Biochemist: The target is the FZ domain of mouse carboxypeptidase Z: THSATCVDLHLRTCADAAYNHTSFPTPLEHRSWEAVESSPEYMLLGVIHFLLEGQCNPDLRLLGCSVLAPRCEGGHTQRPCRHVCEGLREACQPAFDAIDMAWPYFLDCAQYFAPEEEGCYDP

The starting minibinder is: SKIKERFMRRLGRLAAKNGMEEAAALIRKAFNNDPKFFEEQVKGMSDKELDRLILKLLALLQRMENH

Predicted starting complex, target first:
């Protein structure tokens, strides 16, 4: 939302993100760290990480952070720009093909914005 | 461990009941490769919470396998 309360980021898998603050509820509607850490999406990313044998790390993990612990600054949250998502999906496609897996639907690039549509960041 | 045994038992039952054994096998392999990550996530859950998590995880994996 436009008016968000930014809190310290405590999700260890996102500790190396370029930002230190996040907000609840997340895009996946989690309202606490406990909810994030017990979520099927969080565990699924762990399973995918194993199946990919570390390929696409850290970029895929950090993209996951955009929905599990979105960047929050100045009272509002931001997402990476759509082209960041699309570039990563394209680069990772051979690895996903090798394990016969589709891109995770909750990371579908259509949900992100181009800079001219909404404010977004490009790490 | 007791956490792993509990998880694997409930995973097996739910996968068999719902016909998701292929997805369960992937979860089992991932869990065995990094038990610490997965055990930490589930260690405080009630049976109801754990079953709900397992069913959602199975469904997500199956959806990705059959695209």
């Amino acid at each position: 939302t436009h008016s968000a309360t930014c809190v310290d980021l405590h999700l260890r898998t996102c500790a190396d993100a370029a930002y230190n603050h996040t907000s609840f509820p997340t895009p996946l509607e989690h309202r606490s760290w406990e909810a994030v850490e017990s979520s099927p999406e969080y565990m699924l990313l762990g399973v995918i990480h194993f199946l990919l044998e570390g390929q696409c790390n850290p970029d895929l993990r950090l993209l996951g952070c955009s929905v599990l612990a979105p960047r929050c600054e100045g009272g509002h949250t931001q997402r990476p720009c759509r082209h960041v998502c699309e570039g990563l999906r394209e680069a990772c496609q051979p690895a996903f093909d090798a394990i016969d897996m589709a891109w995770p639907y909750f990371l579908d690039c259509a949900q992100y914005f181009a800079p001219e549509e909404e404010g977004c960041y490009d790490p | 461990s007791k956490i792993k045994e509990r998880f694997m038992r409930r995973l097996g039952r739910l996968a068999a009941k719902n016909g998701m054994e292929e997805a369960a096998a992937l979860i089992r392999k991932a869990f065995n490769n990094d038990p610490k990550f997965f055990e930490e996530q589930v260690k405080g859950m009630s049976d109801k919470e754990l079953d709900r998590l397992i069913l959602k995880l199975l469904a997500l994996l199956q959806r990705m396998e059959n695209h």

Structural biologist: Nothing here is measured; every structure and every effect on binding is a model's prediction.

Biochemist: The first step makes L11M in binder helix 1, and F37Y and Q41L in helix 3. L11 has no steady contact, F37 touches target Y42 and G46, and Q41 touches target Y42 and M43. Is predicted binding better, or not?

Structural biologist: Better, yes, so this becomes the working design. Y37 shifts to target F50, while L41 keeps glutamine's partners. Aromatic and hydrophobic packing may help, but no mutation is isolated.

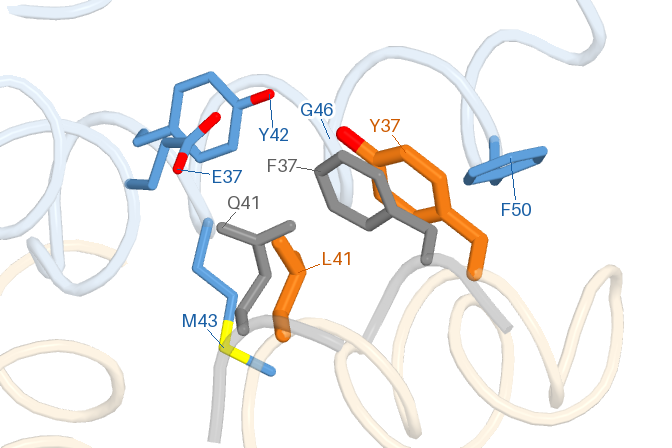
Q41L and F37Y, old side chains gray and new orange, with target Y42, M43 and F50 in blue. Throughout, dashed lines are the polar contacts of just the one model drawn; the text follows the consensus of the predictions, so the two can differ.

Biochemist: Next, N33K changes a helix 2 residue touching target F50, while Y37F and L41Q restore helix 3. Does that render the binder less effective?

Structural biologist: No, about equally effective in the model, so the working design stays. K33 forms a salt bridge with target E53, possibly offsetting the reversions.

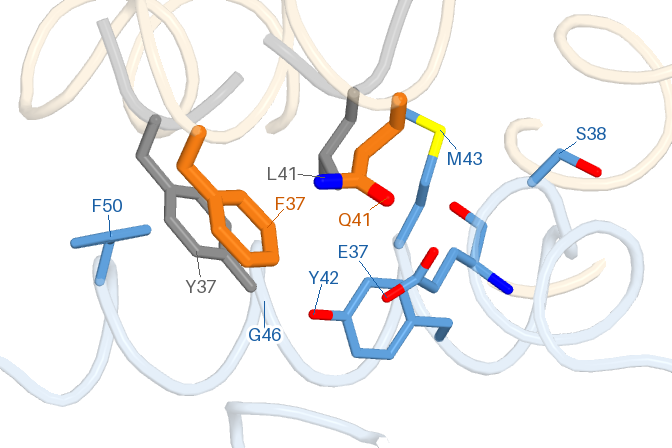
L41Q and Y37F near target Y42, M43, G46 and F50.

Biochemist: Now N33K comes with E22R in helix 2 and K56R in helix 4. E22 lacks steady contact; K56 touches target P40. Does this variant lose affinity?

Structural biologist: No, predicted affinity rises slightly, and all three carry forward. R22 pairs with target D100 and K33 with target E53, while R56 stays on P40. Complementing those acids probably helps.

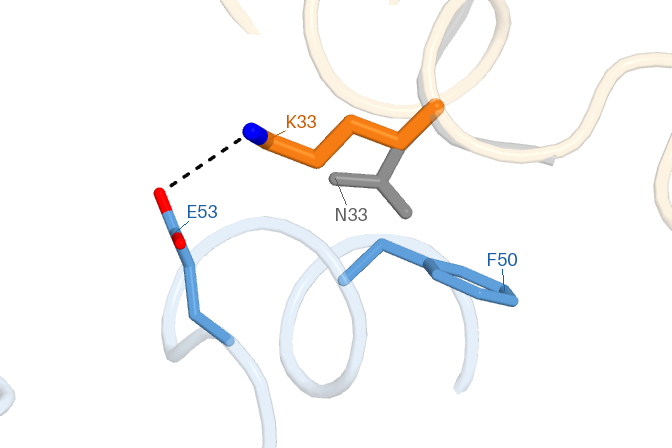
N33K beside target F50 and E53.

Biochemist: Tag D34N, Y37F and N66R together: better, worse or tie. Loop residue D34 and Y37 touch target F50; N66, in the tail, meets target D100 and M101.

Structural biologist: A predicted tie, so none is kept. R66 adds a salt bridge to target D97, but two binder contacts with target M43 disappear, perhaps cancelling it.

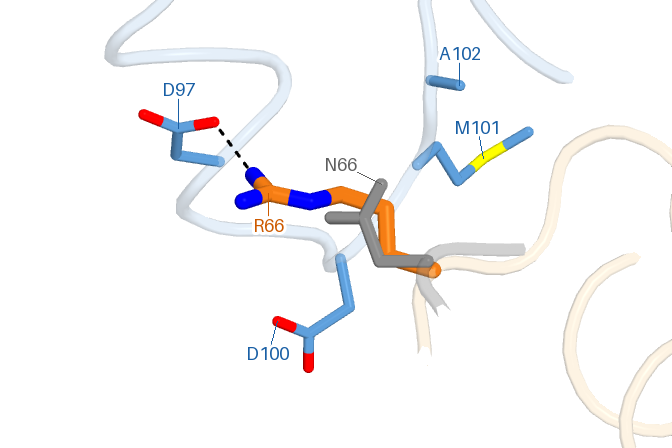
N66R with target D97, D100, M101 and A102.

Biochemist: Is binding better after L41Q, R56K and N66K? The old residues rest on target Y42 and M43, P40, and D100 and M101, respectively.

Structural biologist: Not better; the prediction is about unchanged, and none stays. K66 reaches target D97 while R22 loses target D100, plausibly an even trade of salt bridges.

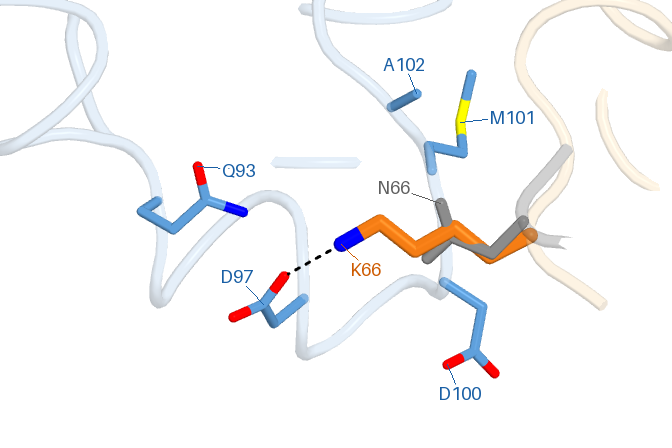
N66K with target D97, D100 and M101.

Biochemist: In helix 3, F38 covers target M43, G46, V47 and F50, and V42 touches that same methionine. In helix 4, R63 meets target Y105. Do F38S, V42L and R63M make the binder less effective?

Structural biologist: Yes, far less by prediction, so they are dropped. L42 and M63 keep their partners, but S38 holds none. Small, polar serine probably cannot replace the ring's broad hydrophobic contact.

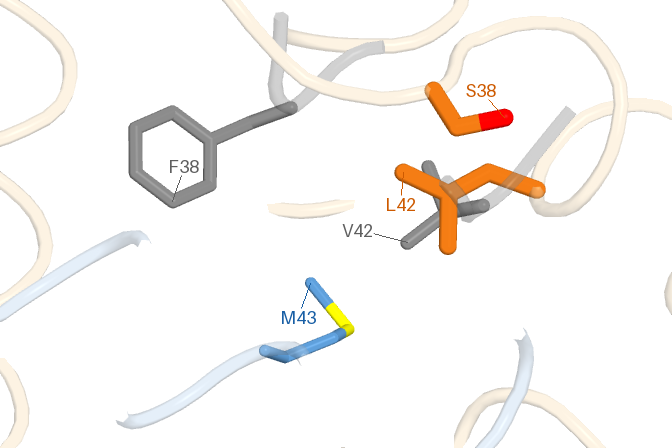
F38S and V42L near target M43, with the old binder overlaid on the new pose.

Biochemist: R22 pairs with target D100, D34 touches target F50, and V42 touches target M43. Does the R22H, D34M, V42I variant lose affinity?

Structural biologist: Yes, much predicted affinity is lost, and it is set aside. None of the replacements makes steady contact. Shorter, mostly neutral histidine likely explains the missing salt bridge, though any of the three could matter.

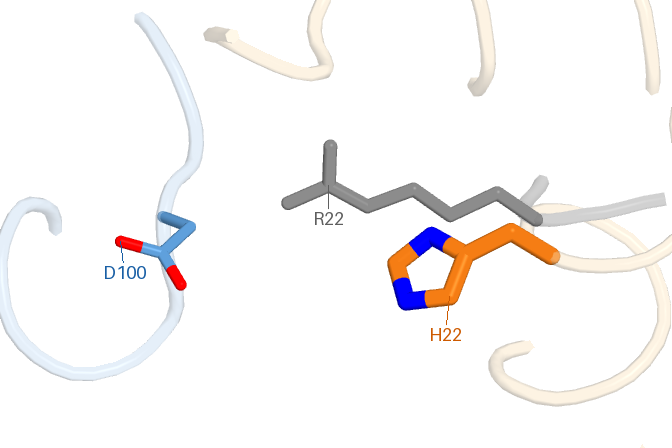
R22H and target D100.

Biochemist: Better, worse or tie for M11L, R22K and R56K? M11 has no steady partner; the arginines meet target D100 and P40.

Structural biologist: Slightly worse, as computed, and not kept. K56 retains target P40, but K22 only grazes target D100, perhaps because lysine has less reach than arginine.

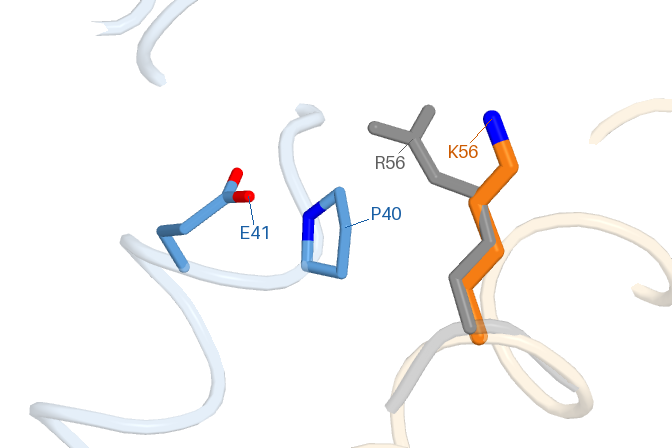
R56K beside target P40 and E41.

Biochemist: Is binding better after K4Q, M11L and D34A? The two helix 1 residues lack steady contacts, and D34 lies against target F50.

Structural biologist: Not better; predicted binding is about level, so the working design stands. A34 still touches target F50, suggesting that contact needs no carboxylate. R22 trades its salt bridge for a hydrogen bond to target D100's backbone.

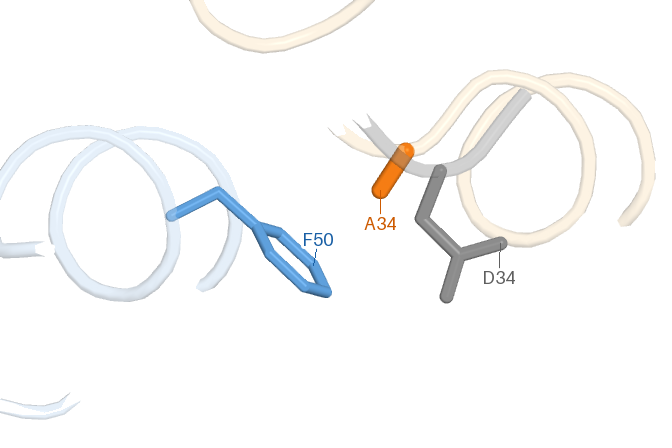
D34A beside target F50.

Biochemist: R22K, D34I and R63Y replace residues contacting target D100, F50 and Y105, respectively. Is the binder less effective?

Structural biologist: Yes, predicted to be far less effective, and all three are discarded. The model cannot place the binder reliably, so contacts offer no explanation.

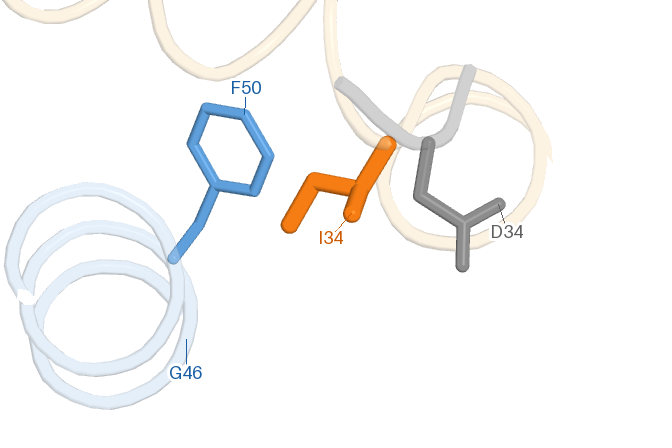
D34I with target G46 and F50.

Biochemist: Does the D34F, L53V, E65N variant lose affinity? D34 meets target F50; in helix 4, L53 rests on target P40 and M43, and E65 brushes target D100.

Structural biologist: Yes, computed affinity falls, so none carries forward. F34 and V53 keep their partners, and N65 hydrogen-bonds to target D100's backbone. However, R22 loses its salt bridge and K33 leaves target F50, so the cost may be indirect.

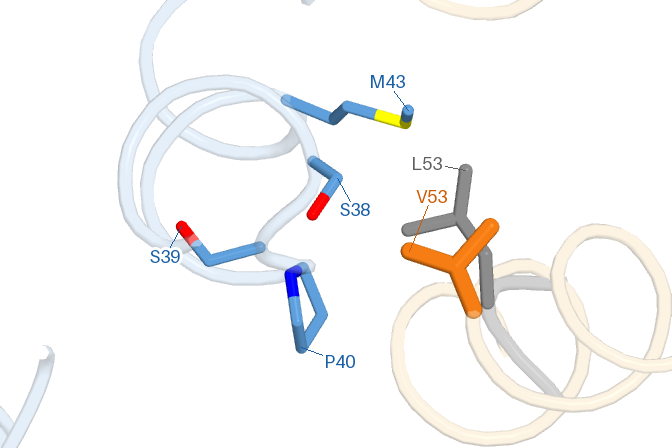
L53V near target P40 and M43.

Biochemist: Tag A30V, K33F and N66W: better, worse or tie. A30, in helix 2, sits against target V47 and L51. K33 engages target F50 and E53, and N66 meets target D100 and M101.

Structural biologist: Far worse in the prediction, and rejected. No dependable arrangement emerges, so crowding at binder position 30 and losing K33's charge are only possible causes.

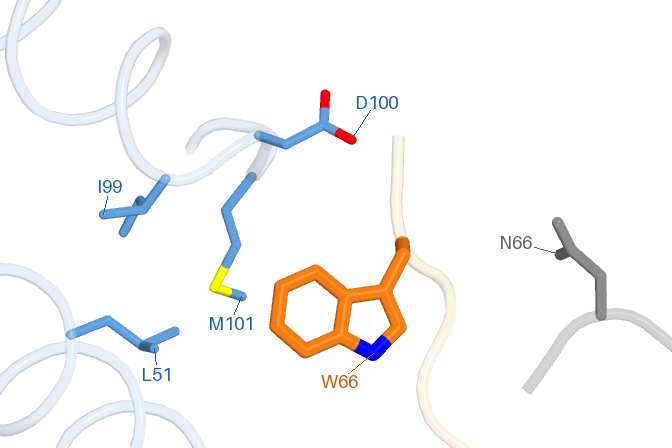
N66W near target D100 and M101, with the old binder overlaid on the new pose.

Biochemist: Is binding better after M11L, L41Q and E65I? M11 has no steady contact, L41 touches target Y42 and M43, and E65 skims target D100.

Structural biologist: Better, yes, by prediction, making this the working design. Q41 keeps target Y42, I65 lightly brushes target D100 and M101, and Y37 adds target G46. Removing a negative charge near that aspartate may help, though the contacts don't settle it.

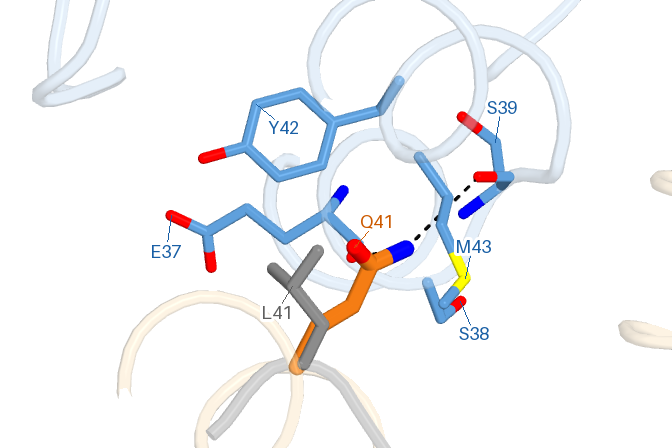
L41Q near target Y42 and M43.

Biochemist: Do I27M, L53F and R56K make the binder less effective? I27, in helix 2, grazes target V47; L53 touches target P40 and M43, and R56 shares P40.

Structural biologist: Yes, less effective in the model, so they are dropped. M27 packs against target M43 and V47, and F53 adds target S39, but binder F7, M45 and L60 each lose a contact. The new side chains may disturb neighbouring packing.

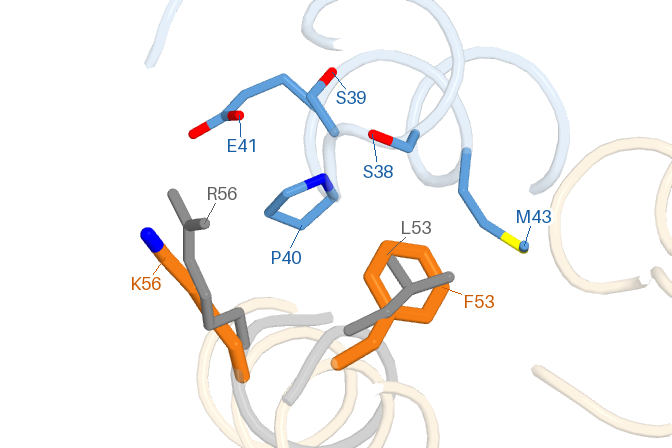
L53F and R56K with target S39, P40 and M43.

Biochemist: Does the I27L, A30M, L53S variant lose affinity? I27 lies near target V47, A30 against target V47 and L51, and L53 against target P40 and M43.

Structural biologist: Yes, predicted affinity drops sharply, and nothing is kept. The binder's placement is uncertain. Methionine may crowd alanine's space, and serine may give up hydrophobic packing.

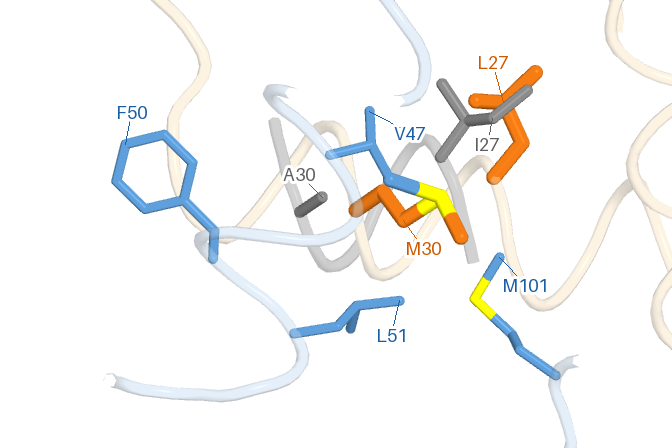
A30M and I27L with target V47, F50 and L51.

Biochemist: Which design ranks best overall?

Structural biologist: The one carrying E22R, N33K, F37Y, K56R and E65I. It has a confidently modelled interface and is predicted to bind far better than the start: SKIKERFMRRLGRLAAKNGMERAAALIRKAFNKDPKYFEEQVKGMSDKELDRLILRLLALLQRMINH

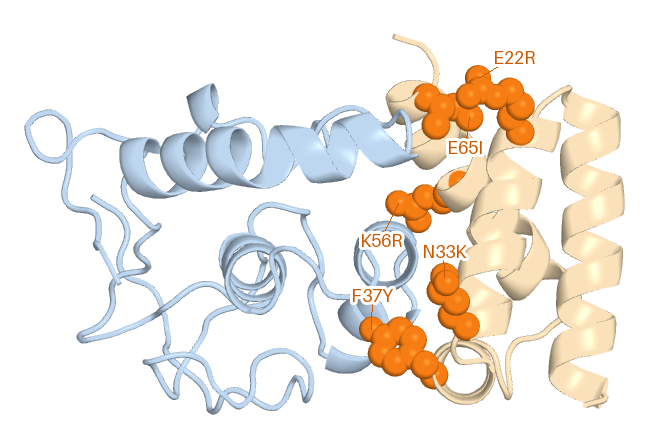
The final complex, target pale blue and binder pale orange, with side chains that differ from the start as orange spheres.

Biochemist: What does this target want from a binder?

Structural biologist: The predictions favor hydrophobic coverage of target P40, M43, L44, V47, F50 and L51. The binder supplies aromatic rings at 37 and 38, a small alanine at 30, and leucines at 26, 53, 57, 60 and 61. Binder M64 adds packing and a backbone hydrogen bond to target A102.

Around that core, they favor K33 opposite target E53, with R22 and uncharged I65 near target D100, although R22's salt bridge comes and goes. Adding positive charge at binder position 66 brings no net predicted gain. They disfavor variants with serine at 38, larger residues at 30, or replacements for L53, with the caution that each of these comes alongside other mutations.